# Antibody mutations against a Bacteroidota cyclase

The target is a cyclase from Bacteroidota, or possibly one domain of it. All structures and outcomes here are computed predictions, and none comes from an assay.

Target: MATTIINSHKVESFAKWKQGFDAGESMRAQVGIIIKGVYQSVDDENHITVISEVPNADITRAILTGPGMKANMEKSGIISEPEIKILNQAI

Starting antibody Fv: VH: QVQLVQSGAEVKKPGASVKVSCKASGYTSDAAPMNWVRQAPGQGLEWMGWIRANNGETNYAQKVQGRVTMTADTSTSTAYMDLRSLRSDDTAVYYCARPVAEEDGGQWVFPFVWGQGTTVTVSS VL: DIVMTQTPLSLSVTPGQPASISCKSSQSDLSDYAAPYLYWYLQKPGQPPQLLIYEASNRYSGVPDRFSGSGSGTDFTLKISRVEAEDVGIYYCMQDIKKRLTFGQGTKVEIK

The two are predicted to dock like this:
Amino acid sequence: MATTIINSHKVESFAKWKQGFDAGESMRAQVGIIIKGVYQSVDDENHITVISEVPNADITRAILTGPGMKANMEKSGIISEPEIKILNQAI
Amino acid sequence: QVQLVQSGAEVKKPGASVKVSCKASGYTSDAAPMNWVRQAPGQGLEWMGWIRANNGETNYAQKVQGRVTMTADTSTSTAYMDLRSLRSDDTAVYYCARPVAEEDGGQWVFPFVWGQGTTVTVSS
Amino acid sequence: DIVMTQTPLSLSVTPGQPASISCKSSQSDLSDYAAPYLYWYLQKPGQPPQLLIYEASNRYSGVPDRFSGSGSGTDFTLKISRVEAEDVGIYYCMQDIKKRLTFGQGTKVEIK
């Protein structure tokens, strides 16, 4: 049914990244993305992981990689290639 | 494609309630919410809120908070907007609208699909 | 809370002449990130709104290239390079930010 996305990347600062993340909250709600949690690495507070549930993995992949959102991600201070895991629930 | 068909026009007295329905047909198996937007005669568009059918989550505009209840019946693909304690300034066309994902030139877009509108008239 | 202010509220345009509509958002604290959530709609009499521009500047499929959107931060503009009779109606900007959809007051465009 729902697909889980785990998305990690390094950022310049959490506070700057959070501004861009907060700006997207309403659009995420409109397209059916549910944020399950936002996490910082215990070793690096600027290594961020977001866990979300999404209605369709292909649509979510397109949103995360689409050119329209890339500029906002760069403004948010994302400084690494994202690591993305797209998962079905097994149990 | 996705279509939204709303219930018919309503005439109500002040103090009554109205319940407008919005039935979706076509592909609608995503978690996108149904939005409700109204337009008073000669006025602009006013967002009222939305409901997410699959879990019942709602988000209401502050102006109508406390007077509106949005519900959904997933077995019939129908969303409802119930507005209580009606006043004459609630006279409006009420629209349902939801995002529908479409692929356009290799890029995904999420335009709203709109219902045809339901005219609600509140008069003494 | 959020107010989208459109100017002008009414335009009367000679066919073939340009038109420009401004939209200003009162929302300033996330304004550097606001453009992807800015839309333009046209509402013709008796119809629901139809999408013209998404992400402030992207033309929706089927919209003529005489329509263009621009802007960032709190200031956005819709331009029609040559107004035609079919362009008559009320134009709305809308911003989807801070958990709400906020429409401007609308700009009525007429042919004179």

Numbering runs sequentially along each chain. The Fv sits mainly against target helices. VH Pro33, Asn35, Pro99 and Phe112 surround target Gln30, while VH Phe110 meets target Val31, Ile59 and Ile63. VL Leu30, Tyr33 and Tyr37 cover target Ala23 and its surroundings, and VL Asp96 and Lys99 make polar contacts with target Ser26 and Glu25.

Each variant is built from and compared with the baseline, the best design so far.

## VL D32A, Y33A and K99N

Problem: Explain what these mutations do to predicted binding.

Solution: They impair it greatly. No reliable pose emerges. The likely costs are VL Tyr33's broad contact across target Gln19, Gly20, Ala23, Asn72, Lys75 and Ser76, and VL Lys99's salt bridge to target Glu25.

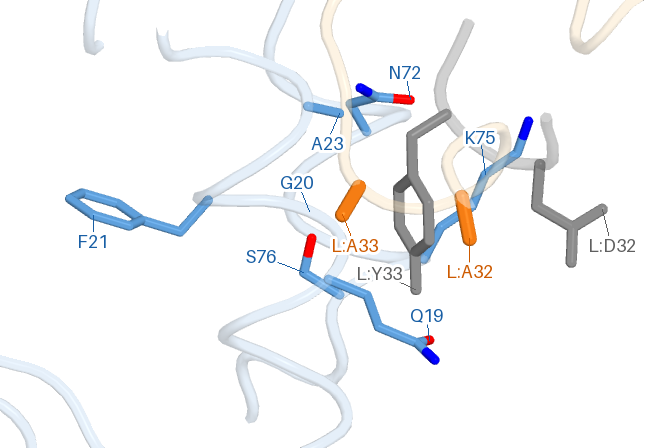
VL Y33A and D32A overlaid on the earlier pose near target Gln19, Asn72 and Lys75, with old side chains gray, new ones orange and target residues blue. These views use one predicted model apiece and draw its polar contacts as dashes; the text follows the consensus of the predictions, so the two can differ.

## VH W50L with VL Y37W and L101Y

Problem: Is this variant predicted to bind worse than the baseline?

Solution: Yes, far worse. Its placement is uncertain. Larger rings may crowd the interface where VL Tyr37 meets target Ala23, Gly24 and Met27, or where VL Leu101 grazes target Gln30.

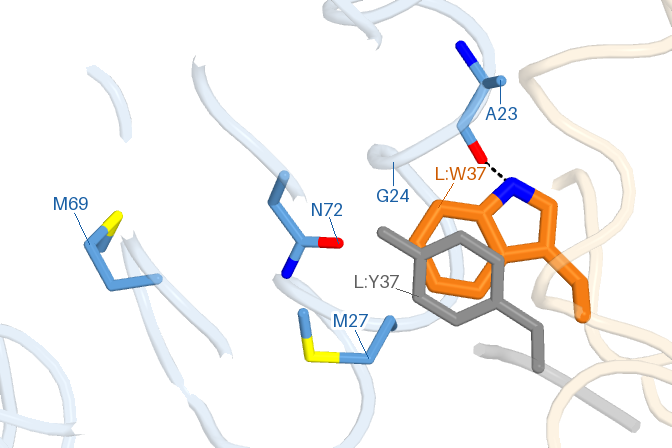
VL Y37W near target Ala23, Gly24 and Met27.

## VH A32L with VL D96L

Problem: Please check whether this version is a better predicted binder than the baseline.

Solution: No, it is much poorer. The model cannot place it reliably. Leucine's side chain cannot reproduce VL Asp96's hydrogen bond to target Ser26, a plausible cost, though VH position 32 also changes.

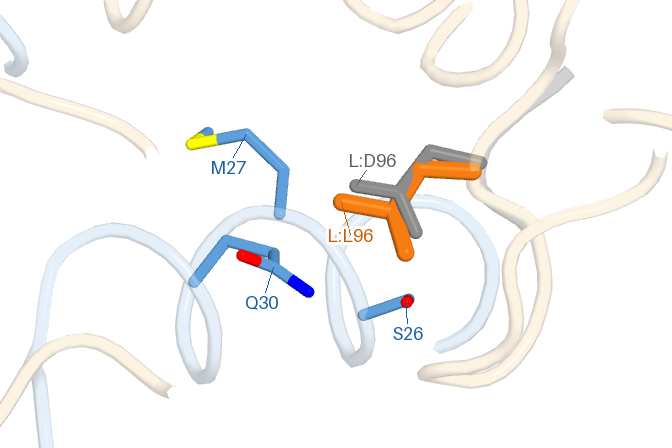
VL D96L overlaid on the earlier pose near target Ser26, Met27 and Gln30.

## VL L30G and Y33G

Problem: Is predicted complex formation favoured or disfavoured?

Solution: Strongly disfavoured. No dependable pose is found. Glycines remove both side chains from the helical surface around target Gln19 and Ala23, and probably loosen CDR-L1.

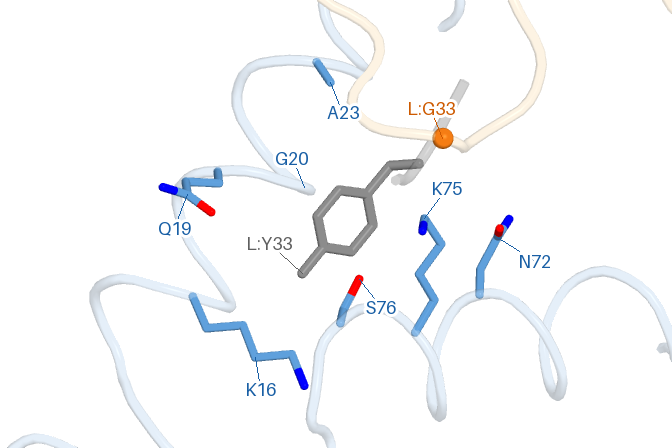
VL Y33G near target Gln19, Ala23 and Asn72.

## VH A32L with VL D29E

Problem: Explain how this pair affects predicted binding.

Solution: It enhances binding and becomes the baseline. VH Leu32 rests against hydrophobic target Val31, and VH Trp50 gains target Ala29, although VH Ala31 loses target Gly32. VL position 29 has no stable contact before or after. Since A32L is tolerated here, D96L probably caused the earlier loss.

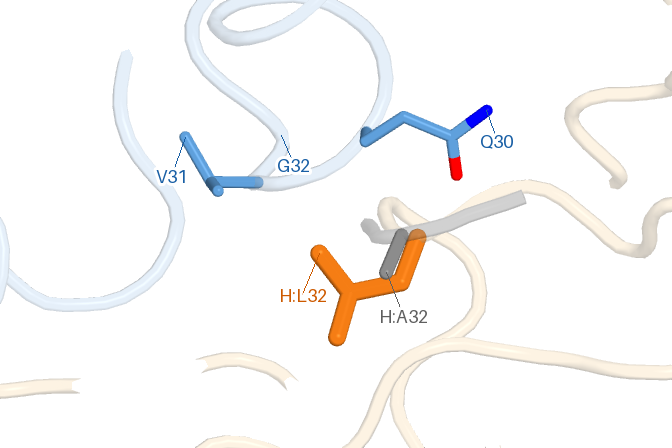
VH A32L near target Gln30, Val31 and Gly32.

## VH L32Y and F112I

Problem: Is this variant expected to bind worse?

Solution: Yes, much worse. The pose is unresolved. Tyrosine may be too large beside target Val31, and isoleucine removes the VH Phe112 ring from target Gln30.

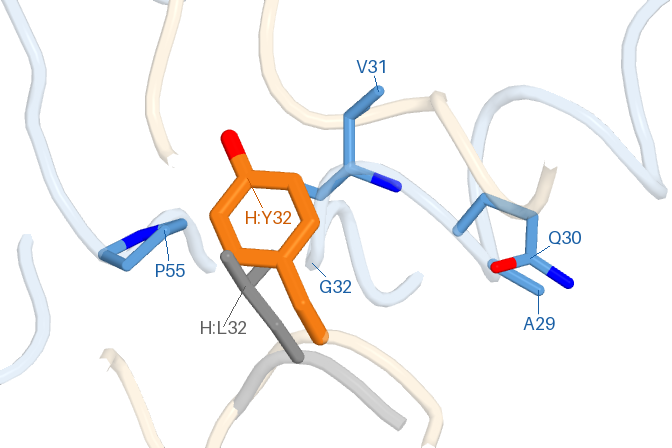
VH L32Y overlaid on the earlier pose near target Gln30, Val31 and Gly32.

## VL Y37F and E55S

Problem: Could you check whether this version beats the baseline in predicted binding?

Solution: It is a poorer binder. VL Phe37 keeps tyrosine's contacts with target Ala23, Gly24 and Met27, and VL Ser55 loses only a glancing touch on target Gly68. The contacts do not explain the decline.

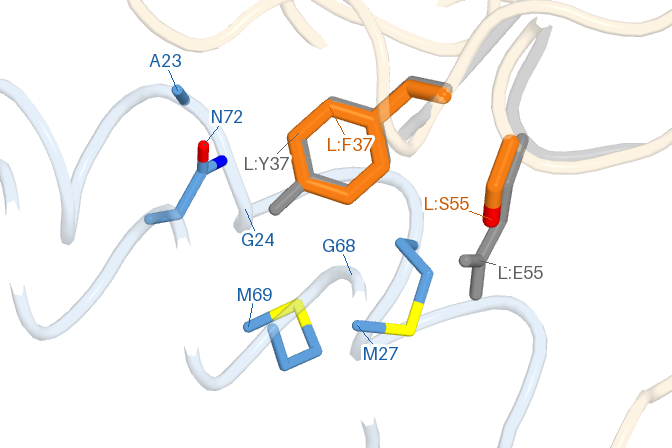
VL Y37F and E55S near target Ala23, Met27 and Gly68.

## VH L32Y and R52E

Problem: Do these mutations favour or disfavour the predicted complex?

Solution: They strongly disfavour it. No trustworthy pose results. VH Arg52 hydrogen-bonds to the target Ala29 backbone and touches target Ile34, roles that shorter, acidic glutamate is unlikely to fill. The recurring L32Y is also suspect.

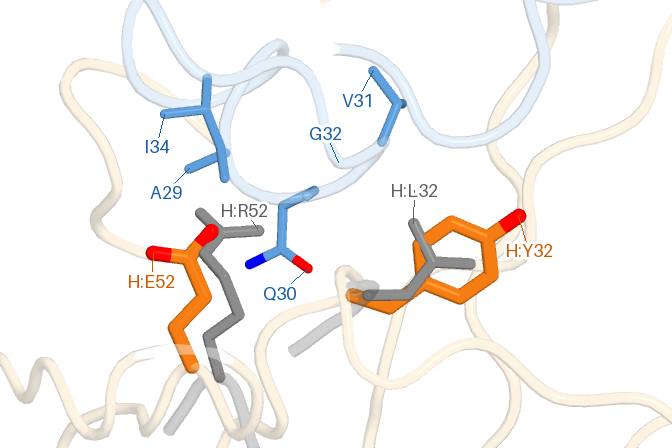
VH L32Y and R52E overlaid on the earlier pose near target Ala29, Val31 and Ile34.

## VH N35H with VL I97Y

Problem: Explain the effect on predicted binding.

Solution: Binding is greatly impaired. VH His35 retains the hydrogen bond to target Gln30, but VL Tyr97 leaves target Ala23 and only brushes Ser26. Despite new VL hydrogen bonds, VH Pro99 loses target Gln30 and VH Phe110 loses target Ile59, suggesting that the added bulk shifts the fit.

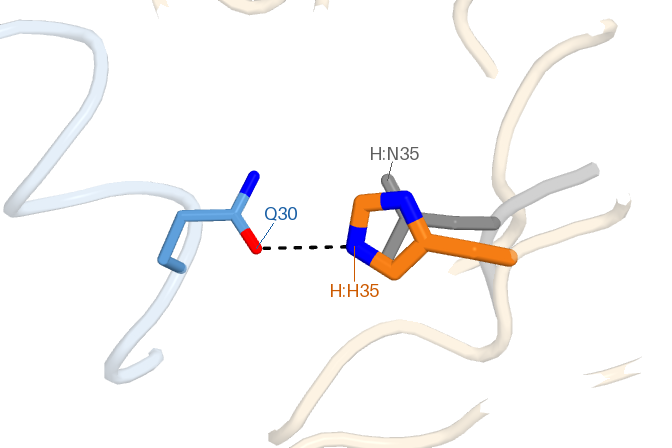
VH N35H beside target Gln30.

## VL D32Q and Y33R

Problem: Does this pair make a worse predicted binder?

Solution: Yes, far worse. The model settles on no pose. VL Asp32 bonds to target Lys75 through backbone, which may tolerate substitution, so the likelier cost is replacing VL Tyr33's flat ring with flexible, charged arginine.

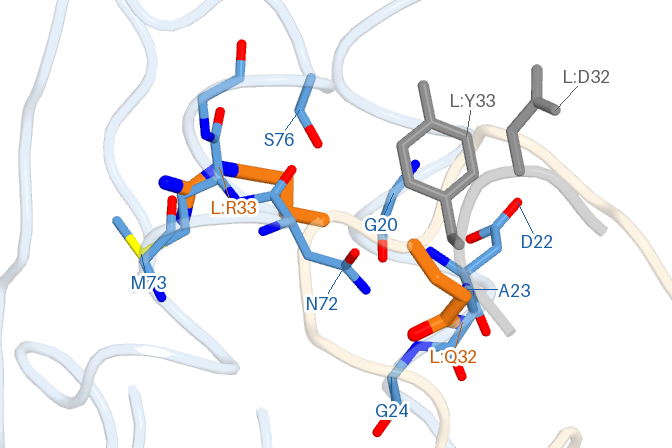
VL Y33R and D32Q overlaid on the earlier pose near target Gly20, Ala23 and Asn72.

## VH P33A with VL Y33F and I97M

Problem: Please check whether this version is predicted to bind better.

Solution: Yes, and it becomes the baseline. VH Ala33 forms a backbone hydrogen bond with target Gln30, plausibly using the amide hydrogen that proline lacks. VL Phe33 still covers target Gln19, Gly20, Lys75 and Ser76, though Ala23 and Asn72 drop away. VL Met97 keeps target Ala23, and VH Phe110 gains target Met27. No single mutation can be credited.

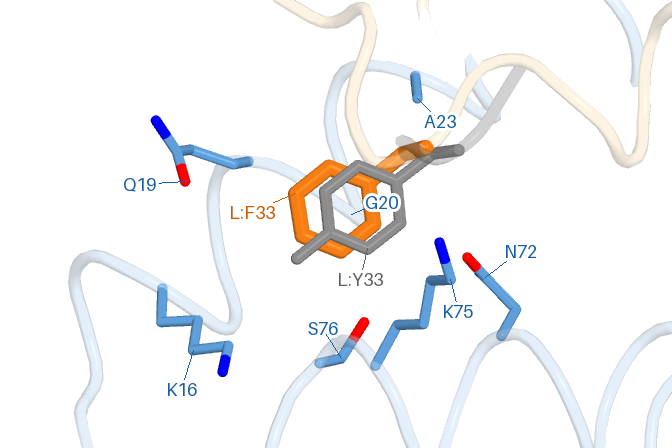
VL Y33F near target Gln19, Gly20, Lys75 and Ser76.

## VH A33F and Q107G with VL M97I

Problem: Is the predicted complex favoured or disfavoured?

Solution: Disfavoured. VH Phe33 keeps the backbone bond and reaches target Ala29, but VH Gly107 gives up target Pro67, and VL Ile97 only skims target Ala23 and Ser26. These losses may outweigh the gain.

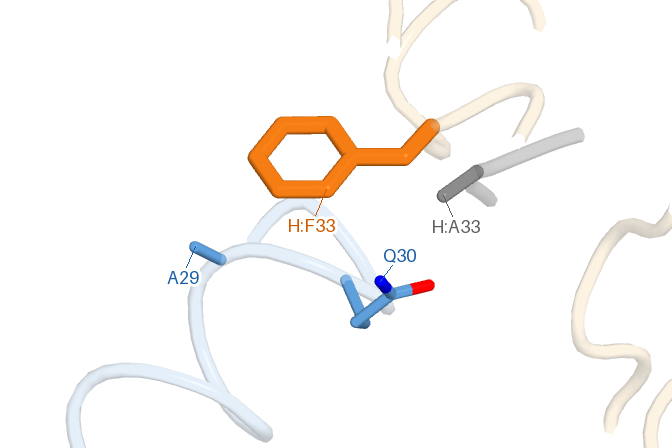
VH A33F near target Ala29 and Gln30.

## VH P99N with VL K99G

Problem: Explain what these mutations do to predicted binding.

Solution: They impair it severely. VL Gly99 loses the salt bridge to target Glu25 and the backbone bond to Ser26. VH Asn99 still meets target Gln30, but VH Ala33's backbone bond moves to target Ala29, suggesting a slipped interface.

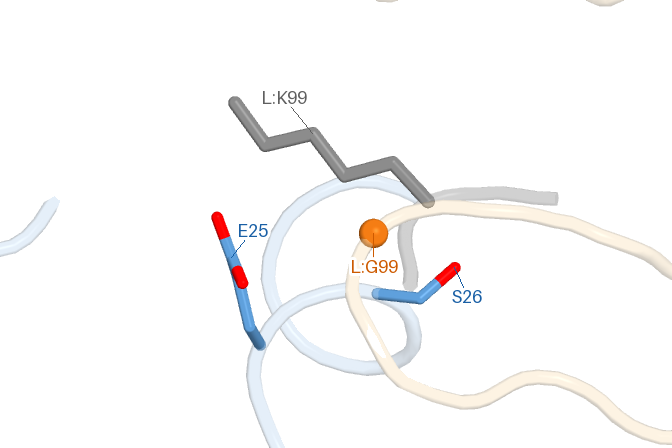
VL K99G near target Glu25 and Ser26.

## VL Y37K and L101I

Problem: Is predicted binding worse than the baseline's?

Solution: Yes, much worse. VL Lys37 loses target Gly24 and Met27 and scarcely reaches Ala23, while VL Leu30 also pulls away. VL position 101 still grazes target Gln30, so the charge on a nonpolar patch is the likelier cause.

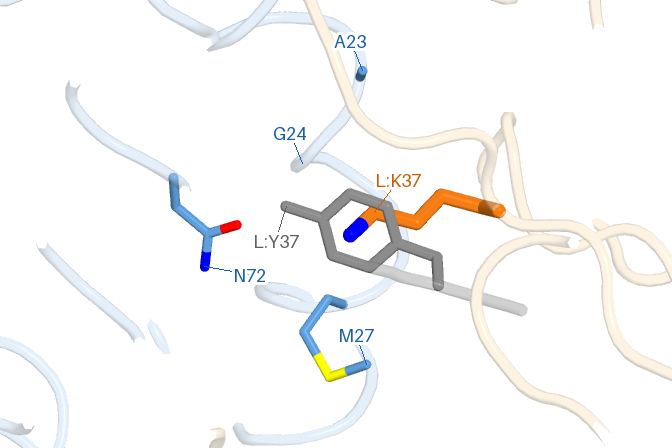
VL Y37K near target Ala23, Gly24 and Met27.

## VH F110W with VL Y37I

Problem: Could you check whether this is the better predicted binder?

Solution: No, it is poorer. VH Trp110 keeps target Met27 and Val31 but loses Ile59 and Ile63, and VL Ile37 retains only slight contact with target Ala23. Both are hydrophobic, so shape appears to matter too.

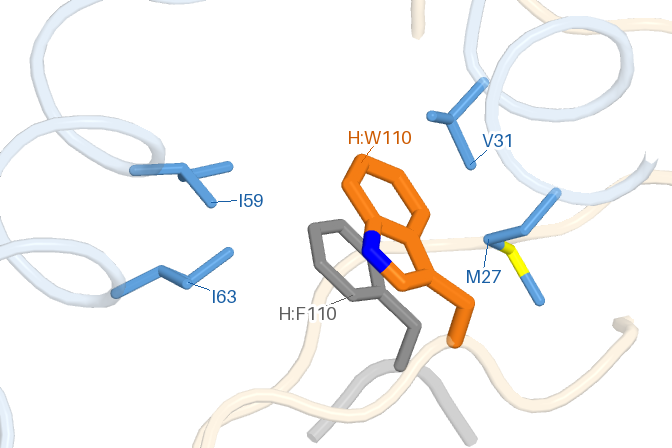
VH F110W near target Met27, Val31, Ile59 and Ile63.

## VH L32A with VL P36L

Problem: Does this pair favour or disfavour predicted complex formation?

Solution: It favours it and becomes the baseline. VL Leu36 reaches target Asn72, where proline has no lasting contact in the outgoing baseline. VH Ala32 still touches target Val31, so leucine seems unnecessary there. VH Arg52 gains a bond to the target Ile33 backbone, although VL Lys99's salt bridge lapses.

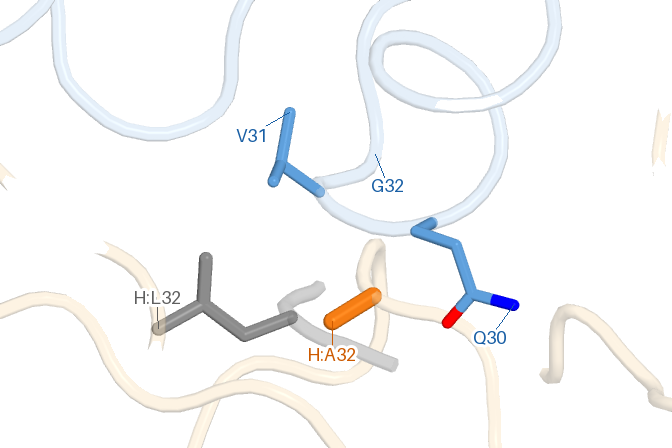
VH L32A near target Gln30, Val31 and Gly32.

## VH P111I with VL D32E and D96N

Problem: Explain how predicted binding responds.

Solution: It is enhanced, giving a new baseline. VL Glu32 and Asn96 preserve the hydrogen bonds to target Lys75 and Ser26, respectively. VH Ile111, like the proline, makes no stable contact but may reshape CDR-H3: VH Ala101 and Trp108 gain target Asp58. VH Arg52 loses its bond to target Ile33.

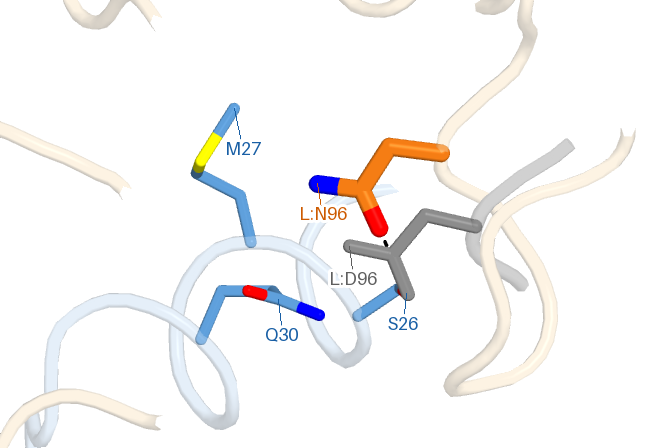
VL D96N near target Ser26, Met27 and Gln30.

## VH P99R and F110W with VL F33V

Problem: Is this variant predicted to bind worse?

Solution: Yes, far worse. VH Arg99 trades target Val31 for Met27, and VH Trp110 loses target Ile59, Ala62 and Met69. VL Val33 keeps only faint contacts, apparently too small to replace the ring. VH Ala33 also loses its backbone bond to target Gln30.

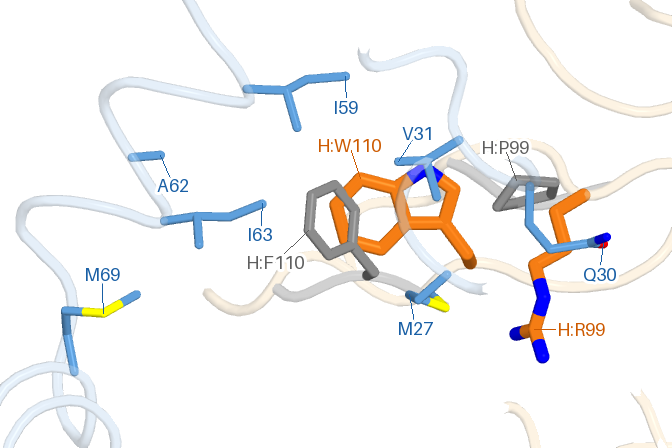
VH F110W and P99R near target Met27, Gln30, Val31 and Ile59.

## What the target wants

The best design carries VH P33A and P111I with VL D29E, D32E, Y33F, P36L, D96N and I97M. Its interface is confidently modelled, and it is predicted to bind far better than the start.

Final design: VH: QVQLVQSGAEVKKPGASVKVSCKASGYTSDAAAMNWVRQAPGQGLEWMGWIRANNGETNYAQKVQGRVTMTADTSTSTAYMDLRSLRSDDTAVYYCARPVAEEDGGQWVFIFVWGQGTTVTVSS VL: DIVMTQTPLSLSVTPGQPASISCKSSQSELSEFAALYLYWYLQKPGQPPQLLIYEASNRYSGVPDRFSGSGSGTDFTLKISRVEAEDVGIYYCMQNMKKRLTFGQGTKVEIK

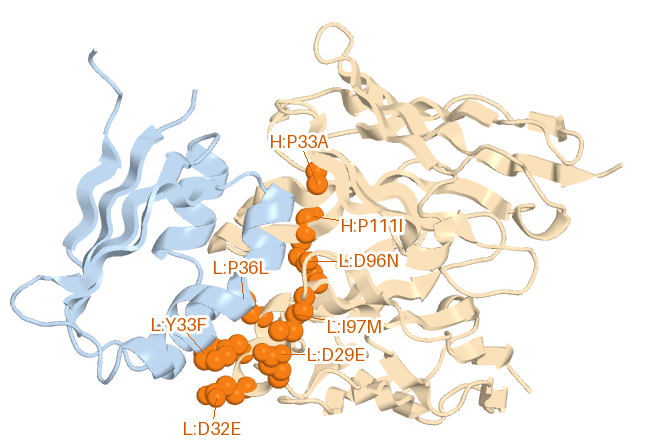
The final complex, with the target pale blue, the binder pale orange and side chains that differ from the start as orange spheres.

Because the mutations come in groups, these preferences are inferences. The predictions favour phenylalanine at VH 110, against target Met27, Val31, Ile59, Ala62, Ile63 and Met69. Around target Gln30 they favour VH Ala33 with its free backbone amide, Asn35, Pro99 and Phe112.

In VL, they favour Leu30, phenylalanine or tyrosine at 33, and Tyr37 around target Ala23, with Leu36 reaching target Gly68, Met69 and Asn72. Position 96 suits a small hydrogen-bonding partner for target Ser26, such as asparagine. Position 99 suits lysine, whose salt bridge to target Glu25 is present in the final model.

The predictions argue against small or charged residues at VL 33, replacing VL Tyr37 or Lys99, leucine at VL 96, tyrosine at VH 32 and tryptophan at VH 110.